# Side-chain requirements of a minibinder against a bacterial XRE-family transcriptional regulator

Target, a bacterial transcriptional regulator of the XRE family: MAAHPRTYSRATREALVLMGGKIRLARKQRKMSEADLAARIGIARSTLQLIEKGSPKAEIGLVFEAAHLVGIPLFVAEPSTLAAQIARIEDQLALLPHSIRRPRTEVKDDF

Starting design, a 92-residue minibinder: HHLDEDTEAELESLLAGGDDEDDAQDVFIAAVVMAEVGYSPRLLRKLFDRIRRGKNPERLAMAAAWFANILGNRELQERLMRLLAEIRREAQ

Co-folded model of the target and the binder:
């Protein structure tokens, strides 16, 4: 629970600001308000503002969720080796919800 | 290679910490700064060591790779994905 009240160098602060700015830019590109994104994450609007400003105190899981919801890719372009491609597929499968299937009947050849 | 001495010392100190509750935050900050500003081989080894010491090394390596991706540092992202593959092999 104890906080780490650290004073970071300018370079560190600027890198964090850039990271937050990329999230903010992506949100605006999707035409989402701060309130919309904050509600989707389940946080206060002020907490999202800290994330988008690059606060080093922003909780990492919330930063992840914000980046994901605004459409920043979780994986870069194709890996260069077959082993890396297999690992990428396994990582993508591990991130999918177990319950992605919709309720459905035995008759899929319906209309 | 233009990581200034103050920032490098800051990240080395950050990564030297051993409190498991801060692993994710320390790795997050270090990965973001290294992806944007650059890193020495020594700093990269310290990041990797901190990830391996963490409570969940697989998730830490994956998270660090995602932040390197967000900042567009493909070299760092690829090195972190290689570390992730090593961690997965060792856990099997």
């Amino acid at each position: 629970m104890a906080a780490h009240p650290r004073t970071y160098s300018r370079a560190t602060r600027e890198a964090l600001v850039l990271m937050g700015g990329k999230i903010r830019l992506a949100r605006k590109q999707r035409k989402m308000s701060e309130a919309d994104l904050a509600a989707r994450i389940g946080i206060a609007r002020s907490t999202l503002q800290l994330i988008e400003k690059g606060s080093p105190k922003a909780e990492i899981g919330l930063v992840f969720e914000a980046a994901h919801l605004v459409g920043i890719p979780l994986f870069v372009a194709e890996p260069s080796t077959l082993a890396a491609q297999i690992a990428r597929i396994e990582d993508q499968l591990a991130l999918l919800p177990h319950s992605i299937r919709r309720p459905r009947t035995e008759v899929k050849d319906d209309f | 290679h233009h990581l200034d001495e103050d920032t490098e010392a800051e990240l080395e100190s950050l990564l030297a910490g051993g409190d498991d509750e801060d692993d994710a935050q320390d790795v997050f900050i270090a990965a973001v700064v290294m992806a944007e500003v650059g890193y020495s081989p020594r700093l990269l080894r310290k990041l990797f060591d901190r990830i391996r010491r963490g409570k969940n090394p697989e998730r830490l390596a994956m998270a660090a790779a995602w932040f390197a991706n967000i900042l567009g540092n493909r070299e760092l992202q690829e090195r972190l994905m290689r570390l992730l593959a090593e961690i997965r092999r060792e856990a099997q």

The site is a largely nonpolar surface on the target's helices, including A15, L16, L18, M19, I60 and F64, flanked by loops around Y8, P56 and L74. Binder helix 1 lies beside target S9, while helices 2 and 4 cover the nonpolar surface and reach into the loops. All structures and shifts in binding described here are computed predictions, and none has been measured.

## Helix 1 and the periphery

The first trial, E10→V in binder helix 1, ranks far worse than the starting design. The glutamate rests against target Y8 and S9 and hydrogen-bonds to the S9 backbone and to the hydroxyls of S9 and T12. Valine is shorter and has no polar group to replace the carboxylate, and the variant cannot be placed reliably on the target.

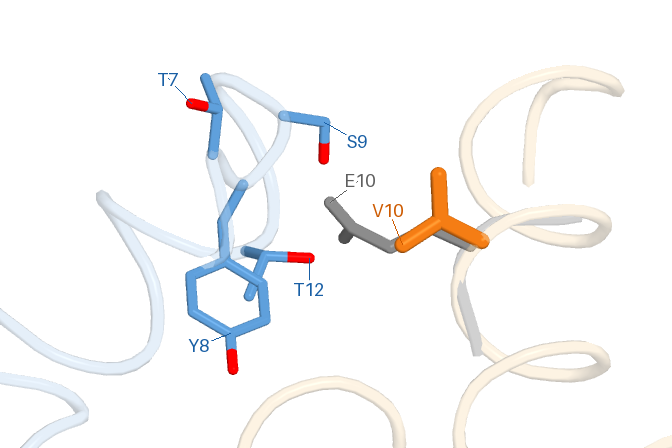
E10→V laid onto the earlier pose, with the old side chain in gray, the new one in orange, and target T7, Y8, S9 and T12 in blue. Dashes in these pictures mark polar contacts in a single prediction; a bond that most other predictions lack is treated as absent in the text.

With R88→K in helix 5, predicted binding is about the same, and the change is not kept. Neither side chain makes lasting contact with the target, so exchanging one positive charge for another plausibly leaves the interface undisturbed.

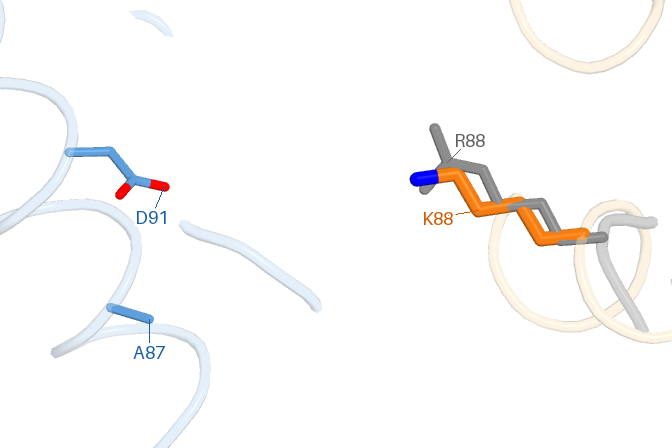
R88→K, shown with target A87 and D91.

Back in helix 1, T7→I makes the design far less likely to bind, by the model. The binder's threonine hydrogen-bonds to target S9 and touches A11. Isoleucine keeps the branched shape but trades the hydroxyl for extra hydrocarbon, and no dependable complex emerges. The lost hydrogen bond, the added bulk or both may be responsible.

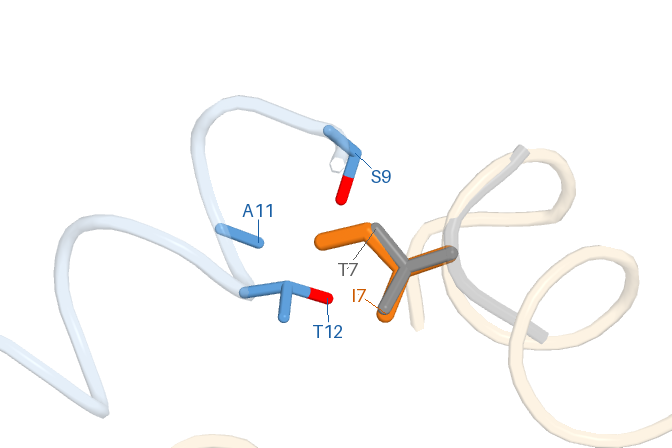
Binder T7→I superimposed on the earlier pose, beside target S9, A11 and T12.

E10→W is also predicted to bind far worse, and its position on the target is uncertain. Tryptophan offers a broad ring but cannot accept hydrogen bonds from target S9 and T12 as glutamate can. Since a small and a large replacement fare alike, the missing carboxylate is a likelier cause than size.

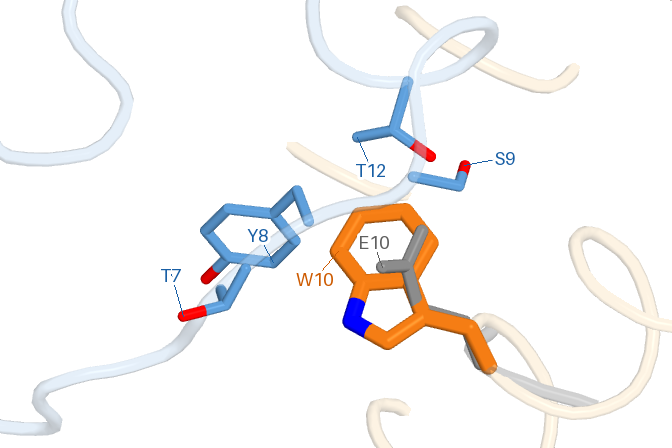
E10→W overlaid on the earlier pose, with target T7, Y8, S9 and T12.

D22→P, in the loop before binder helix 2, leaves the ranking essentially unchanged. Neither aspartate nor proline engages the target consistently. Binder N69 gains a hydrogen bond to the backbone of target L74, without evident benefit, and the starting design remains the best design so far.

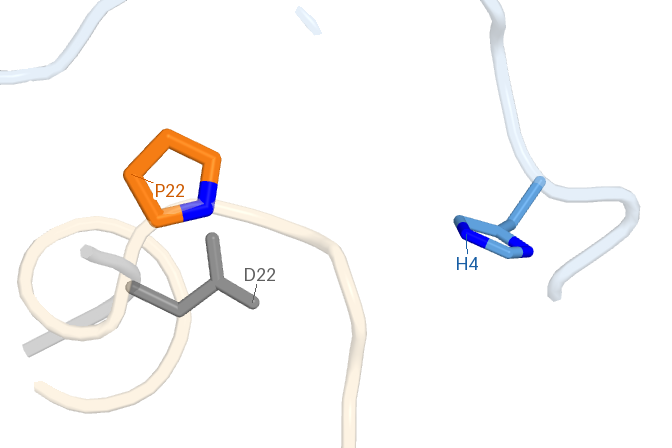
D22→P, shown with target H4.

## The nonpolar face of helix 2

The V32→Y variant ranks far worse. The binder's valine sits against target A15, L16 and M19, where a compact nonpolar side chain lets the helices approach closely. Tyrosine probably needs more room than this spot allows, although the variant yields no trustworthy arrangement in which to check for crowding.

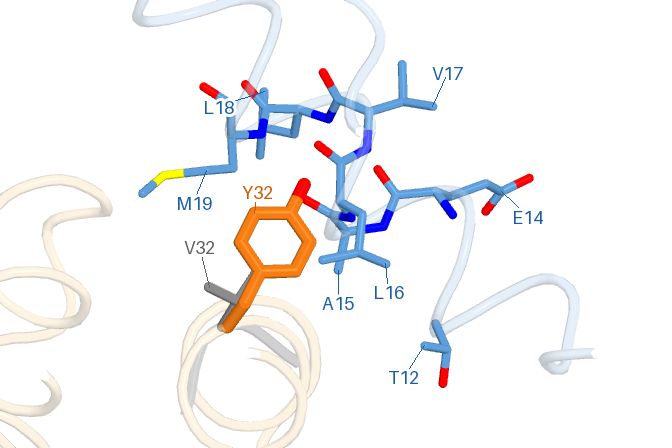
V32→Y placed on the earlier pose, among target residues including T12, A15, L16, L18 and M19.

One turn away, F28→D is far less likely to bind, by the model. Phenylalanine spans target L16, I60 and V63, linking nonpolar residues from separate helices. With aspartate, the binder finds no convincing placement. The change removes the ring and would put a charge among hydrocarbon side chains, and either could account for the loss.

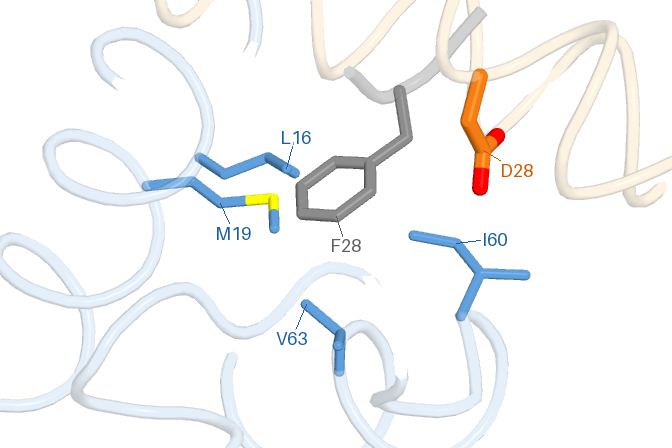
F28→D laid onto the earlier pose, with target L16, M19, I60 and V63.

## Helix 4 and the target surface from K22 to L74

W66→Y in helix 4 is predicted to bind far better and becomes the best design so far. Tryptophan lies against target F64 and L74 and hydrogen-bonds to the L74 backbone. Tyrosine still touches both residues, extends its packing to target A67, H68, I72 and P73, and hydrogen-bonds instead to the backbone of A67, H68 and I72. Binder R74 also comes into contact with target V76.

The slimmer ring appears to fit where the target's helix gives way to a loop. Helix ends often expose backbone groups that lack partners, which would suit a hydroxyl carried at the tip of an aromatic ring.

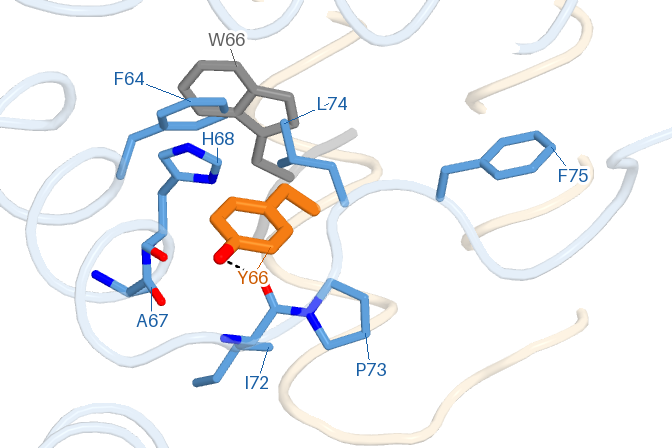
W66→Y, surrounded by target F64, A67, H68, I72, P73, L74 and F75.

Made in the Y66 design, L71→A ranks worse and is set aside. The binder's leucine covers target L18, M19 and K22, whereas alanine makes only a hydrogen bond from its backbone to K22. Binder E36 gains a salt bridge with that same lysine. These polar contacts apparently do not repay the lost nonpolar packing.

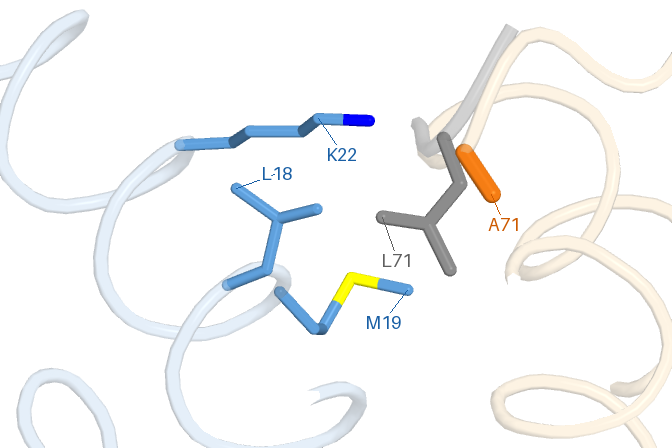
L71→A, facing target L18, M19 and K22.

At the neighbouring position, I70→M is predicted to bind worse. Isoleucine contacts target M19, K22 and I72, and methionine keeps M19 and I72 but reaches I23 in place of K22. The binder shifts, bringing its V33 against target A15. Binder Y66 loses its hydrogen bond to target H68, and binder L71 and R74 part from target L18 and V76, respectively. The longer side chain may be accommodated at its neighbours' expense.

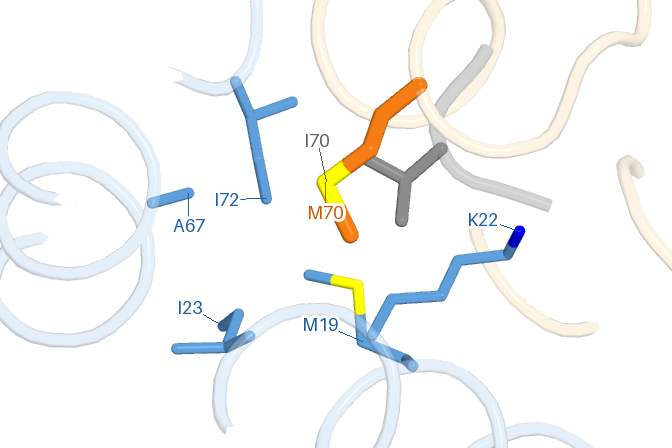
I70→M, with target M19, K22, I23, A67 and I72.

By the model, L71→H is far less likely to bind than the best design so far. Leucine's contacts with target L18, M19 and K22 give way to a complex too uncertain to interpret. Taken with the alanine trial, this suggests that binder position 71 needs nonpolar bulk, of which alanine has too little and for which a polar ring is a poor substitute.

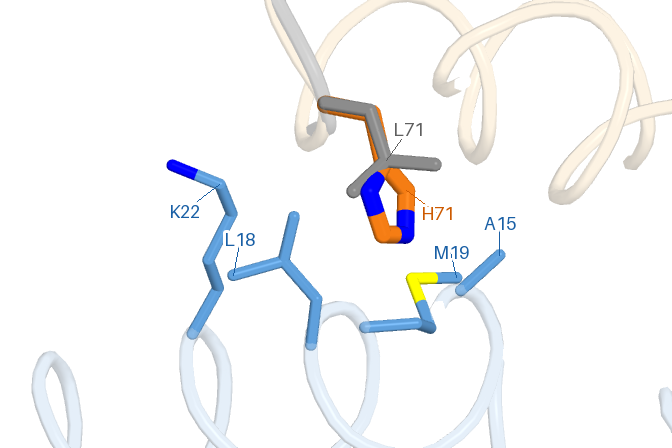
L71→H superimposed on the earlier pose, near target A15, L18, M19 and K22.

## The joint surface of helices 2 and 4

E36→A in helix 2 ranks better and is carried forward with Y66. Glutamate lies against target A15 and L18, while alanine touches only A15, and the binder settles into a shifted position. No added contact explains the gain. One possibility is that alanine avoids the cost of holding a charge against a nonpolar patch, and it is also a good helix former.

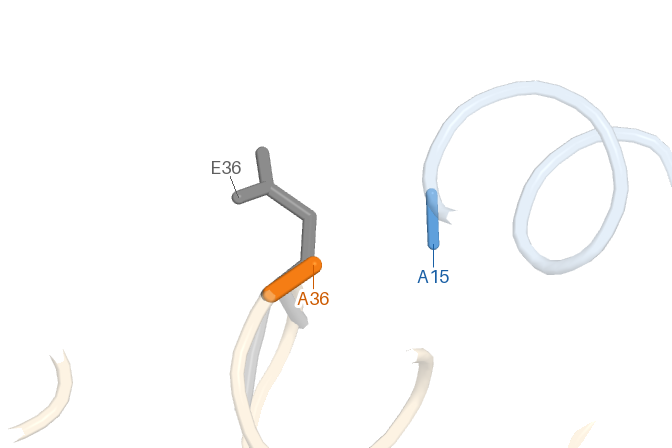
E36→A beside target A15, with the old binder laid onto the new pose.

In this Y66/A36 background, I70→F is predicted to bind worse. Phenylalanine retains isoleucine's contacts with target M19, K22 and I72 and adds I23, while binder F28 picks up target M19. However, binder A24 leaves target I60, and Y66 loses its hydrogen bond to the backbone of target A67. Both methionine and phenylalanine reach I23 yet rank below isoleucine, which suggests that a compact, branched shape matters more here than reach.

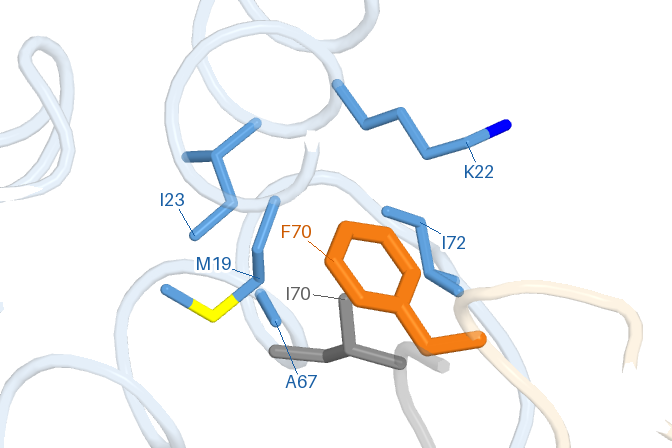
I70→F, with target M19, K22, I23, A67 and I72.

The reversal Y66→W ranks far worse than the best design so far. Tryptophan touches only target F64 and L74, giving up tyrosine's packing against A67, I72 and P73 along with its hydrogen bonds to the backbone. As the binder moves, its E10 gains contact with target T12 and its F28 loses target V63. The preference for tyrosine therefore holds with either glutamate or alanine at binder position 36.

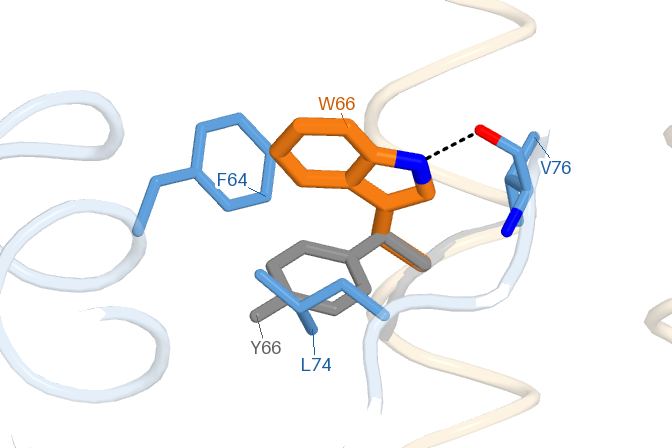
Y66→W near target F64, L74 and V76, with the old binder overlaid on the new pose.

Q25→W, early in helix 2, leaves the design far less likely to bind, by the model. Glutamine hydrogen-bonds to the backbone of target P56 and A58. Tryptophan instead hydrogen-bonds to target Y8 and leans on Y8 and P56. The binder is displaced, separating its I29 from target Y8 and its L71 from target K22. A slender amide seems better suited to this stretch of backbone than a bulky ring, and Q25 stays.

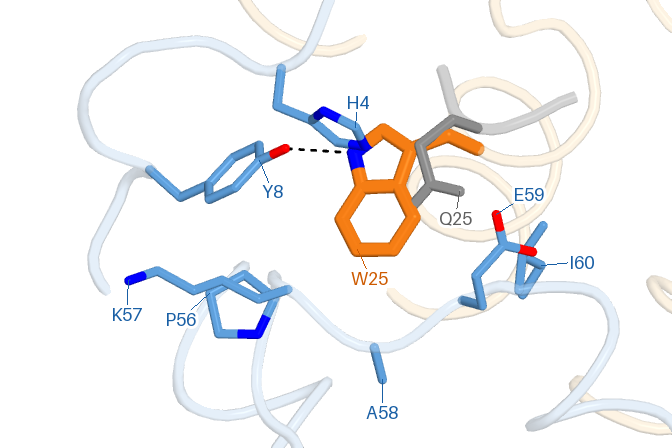
Q25→W, with target H4, Y8 and P56 through I60.

F67→V in helix 4 is predicted to bind better and is kept. Phenylalanine contacts target M19, I60 and V63, whereas valine contacts M19 and F64. The binder repositions, so that its F28 exchanges target L16 for M19 and F64, and its I29 takes up L16. Binder A24 loses target I60, and Y66 loses its hydrogen bond to target A67.

The smaller side chain may let helix 2 settle more favorably over the nonpolar surface. The same A24 and Y66 losses accompany I70→F, which ranks worse, so those contacts alone do not decide the outcome.

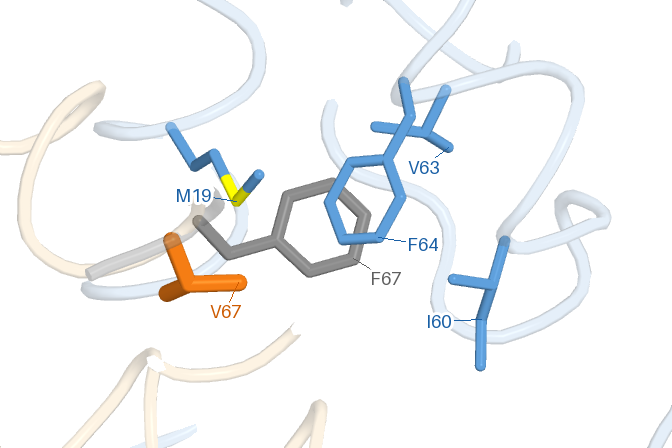
F67→V, facing target M19, I60, V63 and F64.

## The assembled interface

The best design overall carries E36→A/W66→Y/F67→V. It ranks far better than the start, and its interface is modelled with confidence.

Final design: HHLDEDTEAELESLLAGGDDEDDAQDVFIAAVVMAAVGYSPRLLRKLFDRIRRGKNPERLAMAAAYVANILGNRELQERLMRLLAEIRREAQ

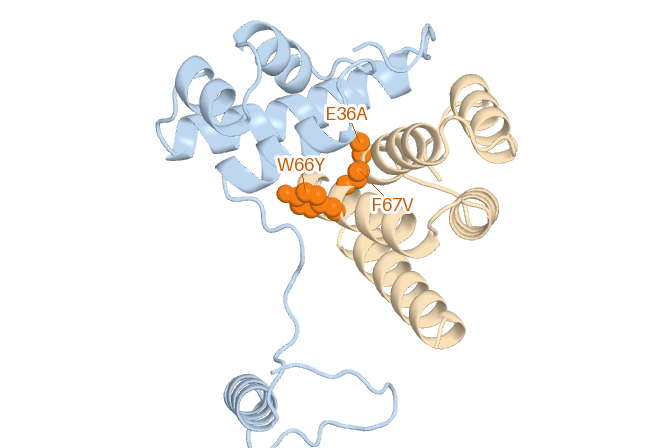
The final complex, with the target in pale blue, the binder in pale orange, and the side chains changed by E36→A/W66→Y/F67→V as orange spheres.

The predictions favor a binder with a closely fitted nonpolar centre and specific hydrogen bonds around it. Tyrosine is strongly preferred to tryptophan at binder position 66, where it packs between target F64 and the I72–L74 loop and bonds to the backbone of H68 and I72. On the other flanks, the favored groups are the hydroxyl of binder T7 and the carboxylate of E10, around target S9 and T12, and the amide of binder Q25, against the target backbone at P56.

In the centre, the predictions favor phenylalanine at binder position 28, valine at 32 and 67, isoleucine at 70 and leucine at 71, all gathered around target M19, with a small, uncharged alanine at 36. Binder positions 22 and 88 tolerate the changes tried. The changes to avoid are nonpolar replacements at binder positions 7 and 10, large rings at 25 and 32, a negative charge at 28, longer side chains at 70, and a very small or polar residue at 71.